Client: The target is a bacterial thioredoxin: MGNFATDVTDAAFESNVLGSDKPVLVDFWAEWCGPCRMIAPSVEAVAEEFKGRASFYKMNVDENPVVPDKFGIRGIPTLILFKGGVEQERIVGAVSREAIAKVVGKYAGTAEAAA

The starting nanobody is: QVQLQESGGGLEQPGGSLRLSCATSGVDSRIYYWGWYRQAPGKQRELVATFLGDRPLKYADFVEGRFTISRDNAKNTVYLQMNGLRPEDTAVYYCHAAGEDKEEPLFPLYWGQGTQVTVSS

This is the structural model for those sequences.
Amino acid sequence: MGNFATDVTDAAFESNVLGSDKPVLVDFWAEWCGPCRMIAPSVEAVAEEFKGRASFYKMNVDENPVVPDKFGIRGIPTLILFKGGVEQERIVGAVSREAIAKVVGKYAGTAEAAA
Amino acid sequence: QVQLQESGGGLEQPGGSLRLSCATSGVDSRIYYWGWYRQAPGKQRELVATFLGDRPLKYADFVEGRFTISRDNAKNTVYLQMNGLRPEDTAVYYCHAAGEDKEEPLFPLYWGQGTQVTVSS
């Protein structure tokens, strides 16, 4: 079991997500949310695909109420792409792996330095 | 749109009891997940207890069996019975709920305005 998308808490969000020098995708979810569980494999697959070029986290909104409120999460699943400490784009509701990869790809550089 | 209204907060002595209520309203919602959260002065909001469908789902460790979440389906009301109150239970208590969106694979999230609980030291 590869865990390329890892858990993040309210306490760690500032440093891990907003403080990152890479684009960061955050998957807001809950255990009782069927659609959230349906997209989890897609998020993990995209996380593996973009390893080294973007970071991926998942935030359980039941256990971590502060960040979701701050960013106006009105429903789940929601994916937010952050770059430079700022929300760039969000996807609300369950979507395909390809849609997730397309969003991440917009912000993940293909710069030669990533080698 | 779903609206949540908390009540039942107040001032209590250590060891005392309070019963918080959260009334839910909204003609186009099907709520089946509820929670109570709290925010103490200088601290972040944290989970207290959750309820899914017709039974409690989770209690935070600090509850230590002192609080009970329950629901009255006939009145669309969720309760938090708080016994054995301690000064560290002093906080604003928020009602939380989630329901289904009929048109999208999406679960909307709702919050109330909060009710103050103060336990004297």
């Amino acid at each position: 079991m590869g865990n390329f998308a890892t858990d993040v808490t309210d306490a760690a969000f500032e440093s891990n997500v907003l403080g990152s020098d890479k684009p960061v995708l955050v998957d807001f979810w809950a255990e009782w949310c069927g659609p959230c569980r349906m997209i989890a494999p897609s998020v993990e697959a995209v996380a593996e695909e973009f390893k080294g070029r973007a970071s991926f986290y998942k935030m359980n909104v039941d256990e971590n109420p502060v960040v979701p409120d701050k960013f106006g999460i009105r429903g789940i699943p929601t994916l937010i792409l952050f770059k430079g400490g700022v929300e760039q784009e969000r996807i609300v509701g369950a979507v395909s792996r390809e849609a997730i990869a397309k969003v991440v790809g917009k912000y993940a550089g293909t710069a030669e330095a990533a080698a | 749109q779903v609206q949540l209204q908390e009540s039942g907060g107040g001032l209590e002595q250590p060891g005392g009891s309070l019963r918080l209520s959260c009334a839910t309203s909204g003609v186009d919602s099907r709520i089946y997940y509820w929670g109570w959260y709290r925010q103490a002065p200088g601290k972040q909001r944290e989970l207290v207890a959750t309820f899914l469908g017709d039974r409690p789902l989770k209690y935070a460790d600090f509850v230590e069996g002192r609080f009970t979440i329950s629901r009255d389906n006939a009145k669309n009301t969720v309760y938090l019975q708080m016994n054995g109150l301690r000064p560290e239970d002093t906080a604003v208590y928020y009602c939380h709920a989630a329901g289904e969106d009929k048109e999208e694979p999406l679960f909307p999230l709702y919050w109330g305005q909060g009710t103050q609980v103060t336990v004297s030291s």

Consultant: Every structure and every effect on binding discussed here is a computed prediction, not a measurement.

Client: Numbering each chain sequentially, does L109->D in the binder's CDR3 strengthen its hold on the target?

Consultant: No, predicted binding gets far weaker, with no reliable pose. L109 packs against target W32, R74, G75 and I76, and makes a backbone hydrogen bond with R74. Aspartate probably puts a charge into a largely nonpolar patch, where shedding water is costly.

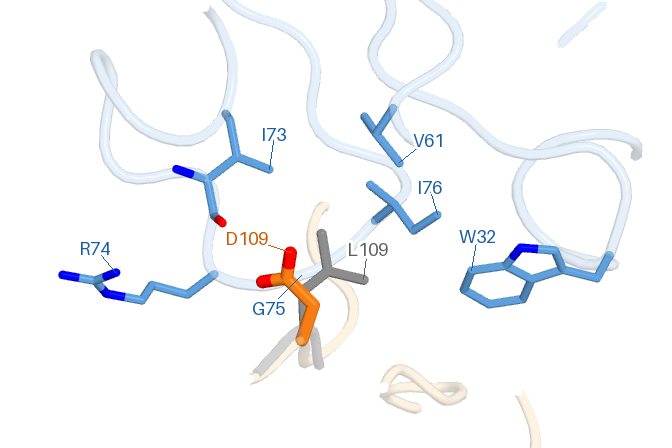
L109->D laid onto the earlier pose near target W32 and R74 to I76, with the old side chain gray, the new one orange and the target blue. The close-ups each come from a single predicted structure, whose polar contacts are dashed; the text follows the consensus of the predictions, so the two can differ.

Client: How does F107->L, also in CDR3, look for binding?

Consultant: Unremarkable, with predicted binding about unchanged. Like phenylalanine, leucine lies against target W32 and P35 and keeps the backbone hydrogen bond with I76. It also touches target C33. A hydrophobic side chain seems to serve here without a ring.

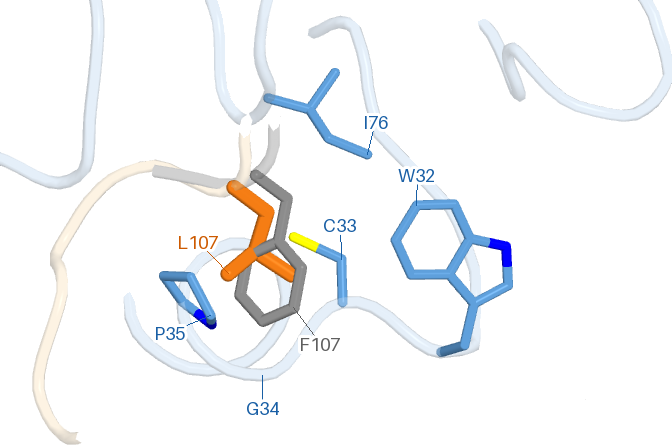
F107->L beside target W32, C33, P35 and I76.

Client: If you tried Y33->S in CDR1, what would you anticipate?

Consultant: A predicted decline. Y33 packs against target W32 and D62 and hydrogen bonds to D62, while serine keeps only the W32 contact. Binder P105 also loses target A94, and L109 loses G75. Serine is probably too small to fill the tyrosine's space.

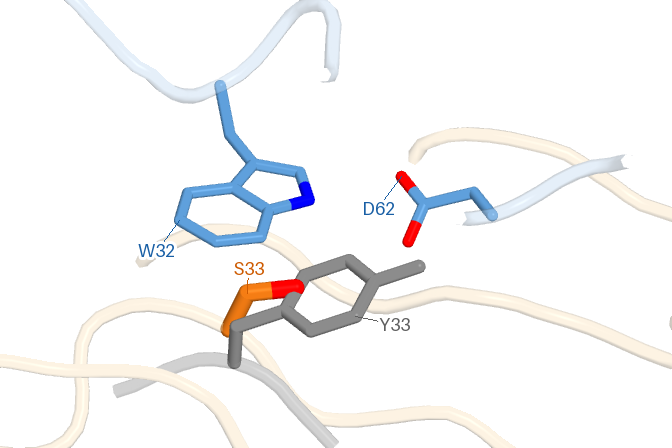
Y33->S beside target W32 and D62.

Client: Does Y33->L tighten the grip?

Consultant: No, modelled binding stays roughly where it was. Leucine also keeps only target W32, so the hydrogen bond to D62 appears dispensable. Its greater nonpolar bulk may be what separates it from serine.

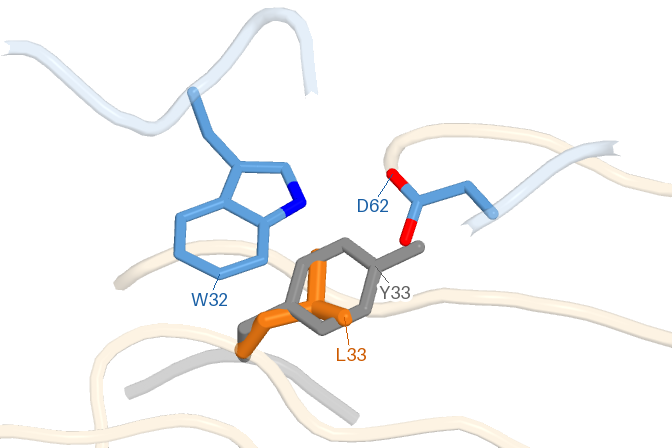
Y33->L beside target W32 and D62.

Client: How does L109->I look?

Consultant: Very poor: predicted binding deteriorates sharply, and no dependable pose emerges. Isoleucine is as hydrophobic as leucine, but branches right next to the backbone. I infer that the site by target W32 and R74 to I76 demands a particular shape as well as nonpolar character.

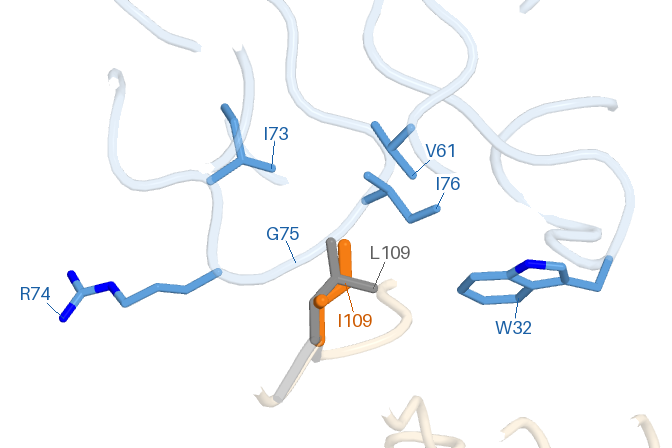
L109->I near target W32, R74, G75 and I76.

Client: What would you anticipate from Y33->H?

Consultant: Essentially no predicted change. Histidine keeps the packing on target W32 and the hydrogen bond to D62, gives up the packing on D62, and adds a hydrogen bond to W32. The smaller polar ring seems a fair substitute for tyrosine, but the extra bond brings no evident gain.

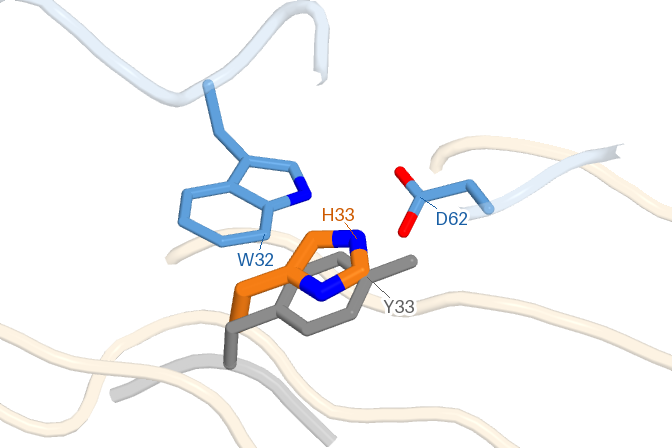
Y33->H beside target W32 and D62.

Client: Does A98->I in CDR3 strengthen binding?

Consultant: No, computed binding is far weaker, and the complex has no trustworthy pose. The alanine's methyl group already rests against target W32, so three more carbons probably crowd that tryptophan or the neighbouring binder residues.

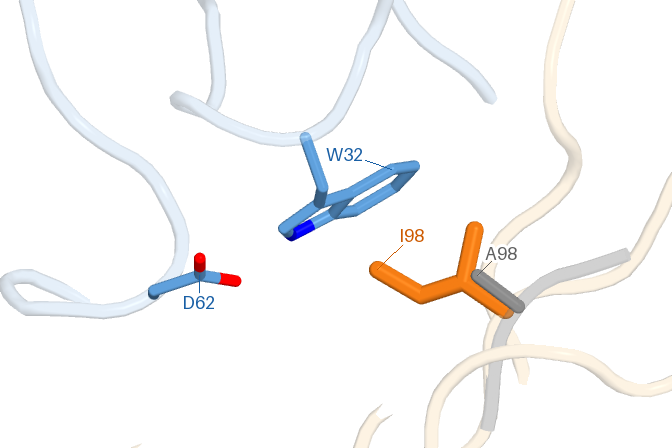
A98->I near target W32 and D62.

Client: How does P105->I, further along CDR3, look?

Consultant: Binding is predicted to stay about level. Proline touches target P35 and A94. Isoleucine trades P35 for G93, keeps A94 and adds a backbone hydrogen bond with it, while binder L106 also reaches G93. The position seems tolerant, but the rearrangement yields no net benefit.

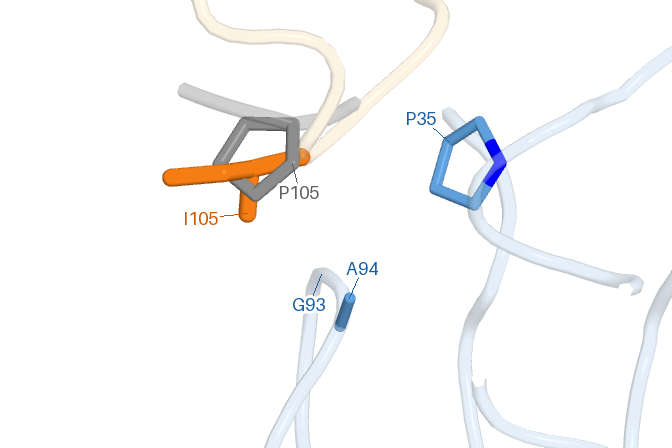
P105->I beside target P35, G93 and A94.

Client: If you tried A98->V, what would you expect?

Consultant: A steep predicted decline, again without a credible pose. Valine is smaller than isoleucine but shares its early branch. The space where alanine meets target W32 apparently cannot take even that much.

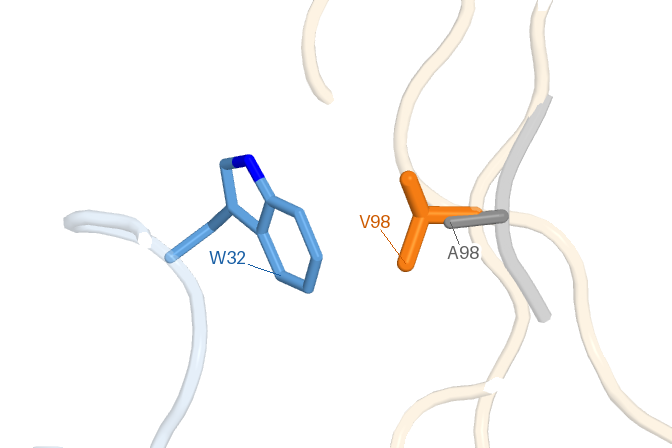
A98->V near target W32.

Client: Does F107->Y improve the hold?

Consultant: No, predicted binding stays about the same. Tyrosine preserves the packing on target W32 and P35 and the backbone bond with I76, and adds contact with C33, as leucine does. Its hydroxyl finds no hydrogen-bond partner on the target, which may be why it adds nothing.

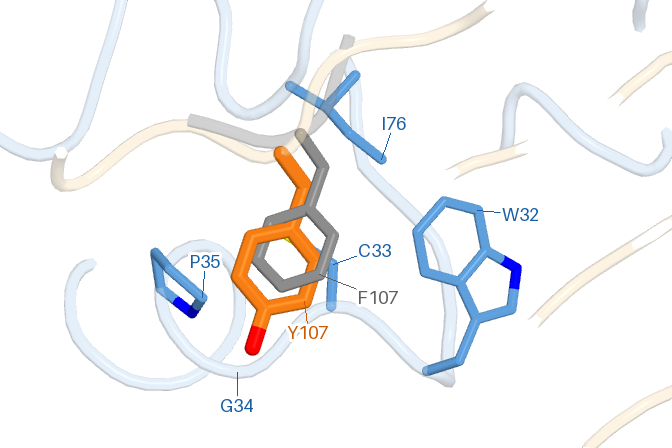
F107->Y beside target W32, C33, P35 and I76.

Client: How does Y33->I look?

Consultant: Poor; modelled binding deteriorates. Isoleucine touches target W32 but loses D62, and binder L52 in CDR2 loses its own contact with W32. Since leucine is tolerated, the likely trouble is isoleucine's branch near the backbone, which may disturb the packing around the tryptophan.

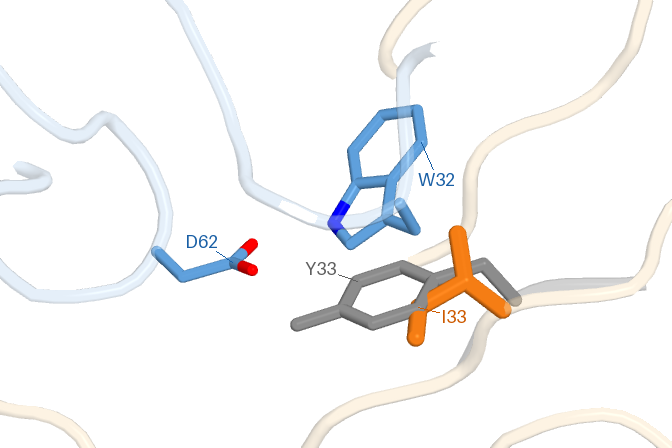
Y33->I beside target W32 and D62.

Client: And what would you anticipate from Y33->A?

Consultant: A decline in predicted binding. Alanine still touches target W32 but has none of tyrosine's contacts with D62. Together with serine, it suggests that a small side chain leaves this site underfilled, whether polar or not.

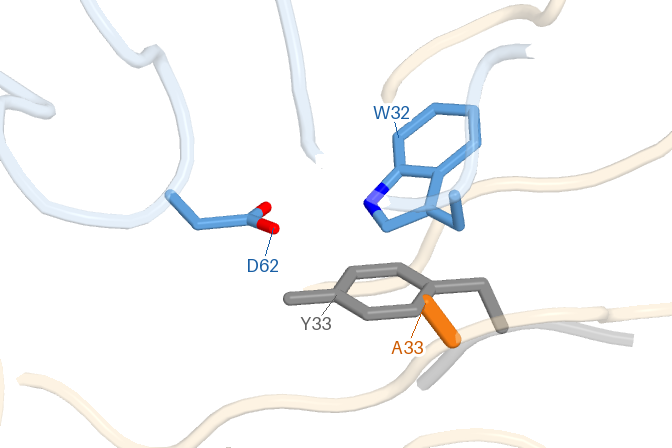
Y33->A beside target W32 and D62.

Client: Does L109->E strengthen the hold?

Consultant: No, binding is predicted to be far weaker, and the binder cannot be placed with confidence. Target R74 might look like a salt-bridge partner, but leucine's hydrogen bond there runs between backbones, and its packing involves W32, G75 and I76 too. Glutamate's extra length over aspartate probably does nothing to ease the cost of burying a charge.

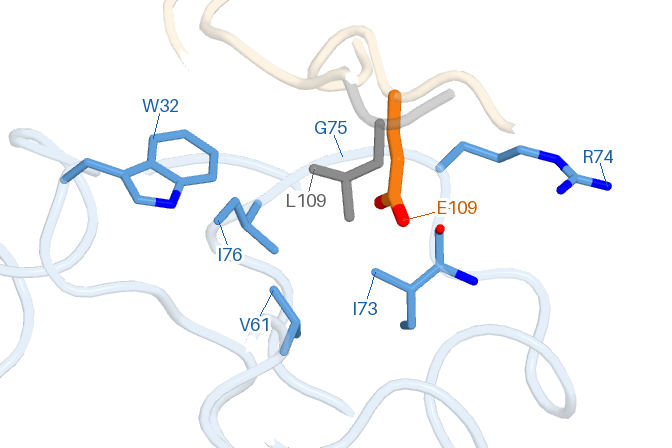
L109->E laid onto the earlier pose near target W32, R74, G75 and I76.

Client: How does E104->R in CDR3 look?

Consultant: Promising: predicted binding improves, and this variant replaces the starting design as the incumbent. Neither residue makes a lasting contact with the target. Binder L106 gains target G93, but it also does so in variants that bring no benefit, so the contacts don't explain the result. The charge reversal might act at longer range or on the loop's shape.

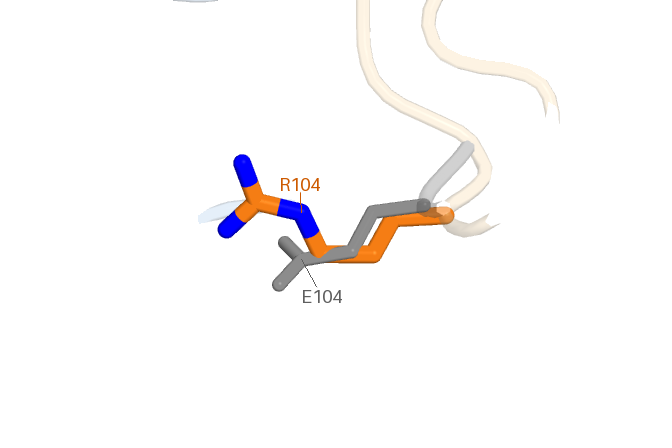
E104->R, with no target residue close enough to be drawn.

Client: With R104 in place, what would you expect from Y33->I?

Consultant: A predicted decline against the new incumbent. As before, isoleucine keeps target W32, loses D62, and binder L52 slips off W32. Binder F107 picks up target C33, without making up the difference. The repeat supports a poor fit for isoleucine's shape.

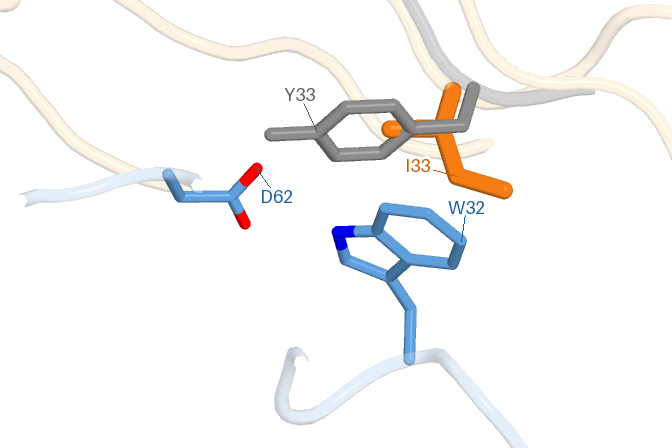
Y33->I in the R104 design, beside target W32 and D62.

Client: Does P105->N strengthen the incumbent's hold?

Consultant: Yes, it strengthens predicted binding, and N105 is carried forward alongside R104. In the R104 design, proline already packs on target P35 and A94 and has a backbone hydrogen bond with A94. Asparagine does exactly the same, so the contacts leave the gain unexplained. A less constrained backbone may help the loop settle, though isoleucine gave no such benefit in the starting design.

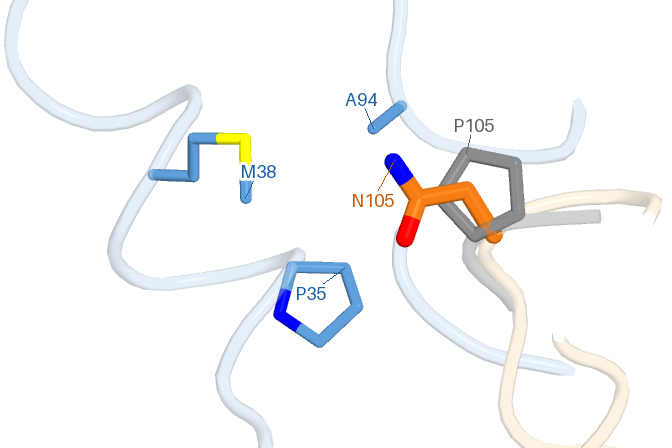
P105->N near target P35, M38 and A94.

Client: How does Y33->W look on that background?

Consultant: Promising, with better modelled binding, so this variant becomes the incumbent. Just before the mutation, Y33 packs on target W32 and hydrogen bonds to D62. Tryptophan gives up the bond and packs against both, while binder framework residue W111 regains its contact with target P65. A broad ring probably covers this surface better, which fits the hint from leucine that filling the space matters more than the hydrogen bond.

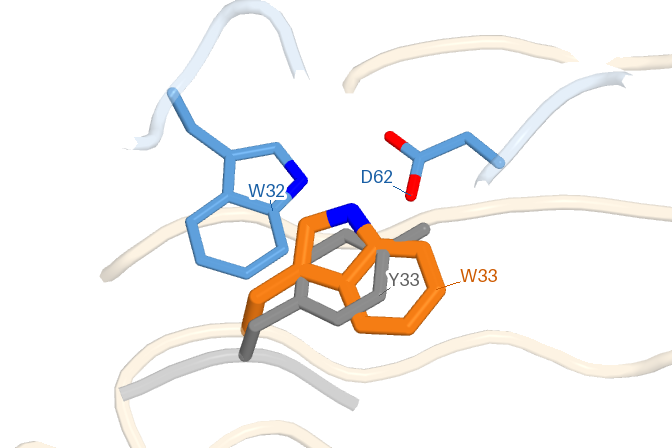
Y33->W beside target W32 and D62.

Client: If you tried R55->F in CDR2, what would you anticipate?

Consultant: Essentially no change in predicted binding, so the incumbent stays. Neither arginine nor phenylalanine engages the target consistently, and the new ring seems to have nothing to pack against.

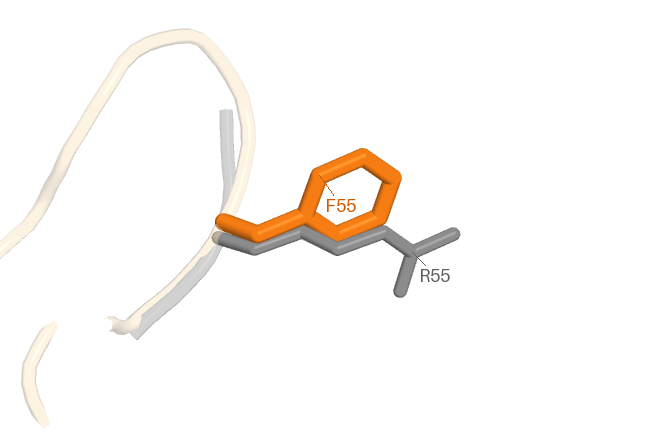
R55->F, with no target residue close enough to be drawn.

Client: Which design comes out best overall?

Consultant: The one carrying E104->R, P105->N and Y33->W. It has a confidently modelled interface and is predicted to bind far better than the start: QVQLQESGGGLEQPGGSLRLSCATSGVDSRIYWWGWYRQAPGKQRELVATFLGDRPLKYADFVEGRFTISRDNAKNTVYLQMNGLRPEDTAVYYCHAAGEDKERNLFPLYWGQGTQVTVSS

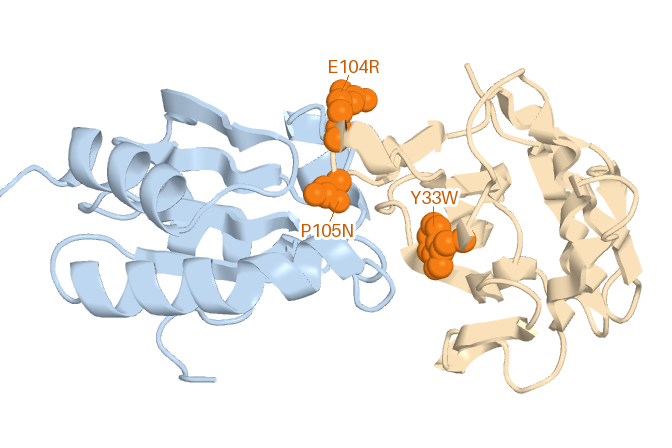
The final complex, with the target pale blue, the binder pale orange and the side chains that differ from the start as orange spheres.

Client: So what does this target want from a binder?

Consultant: The predictions favor close packing around target W32, which binder Y32, W33, L52, A98 and F107 all touch in the final model. CDR3 also makes three backbone hydrogen bonds: binder N105 to target A94, F107 to I76, and L109 to R74. Binder L106 covers target G75, I76, V92 and G93. On another side, binder Y37 hydrogen bonds to the backbone of target D62, K58 forms a salt bridge with E63, and Y37, W111 and Q44 meet target P65 or V66. Those supporting positions and L106 are untested by mutation.

At binder position 33 the predictions favor a large side chain, ideally tryptophan, with tyrosine, histidine and leucine acceptable. Position 107 accepts phenylalanine, tyrosine or leucine. Arginine at 104 and asparagine at 105 are favored for reasons the contacts don't reveal. The strictest preferences are alanine at 98 and leucine at 109. The predictions argue against valine or isoleucine at 98, acidic residues or isoleucine at 109, and small residues or isoleucine at 33.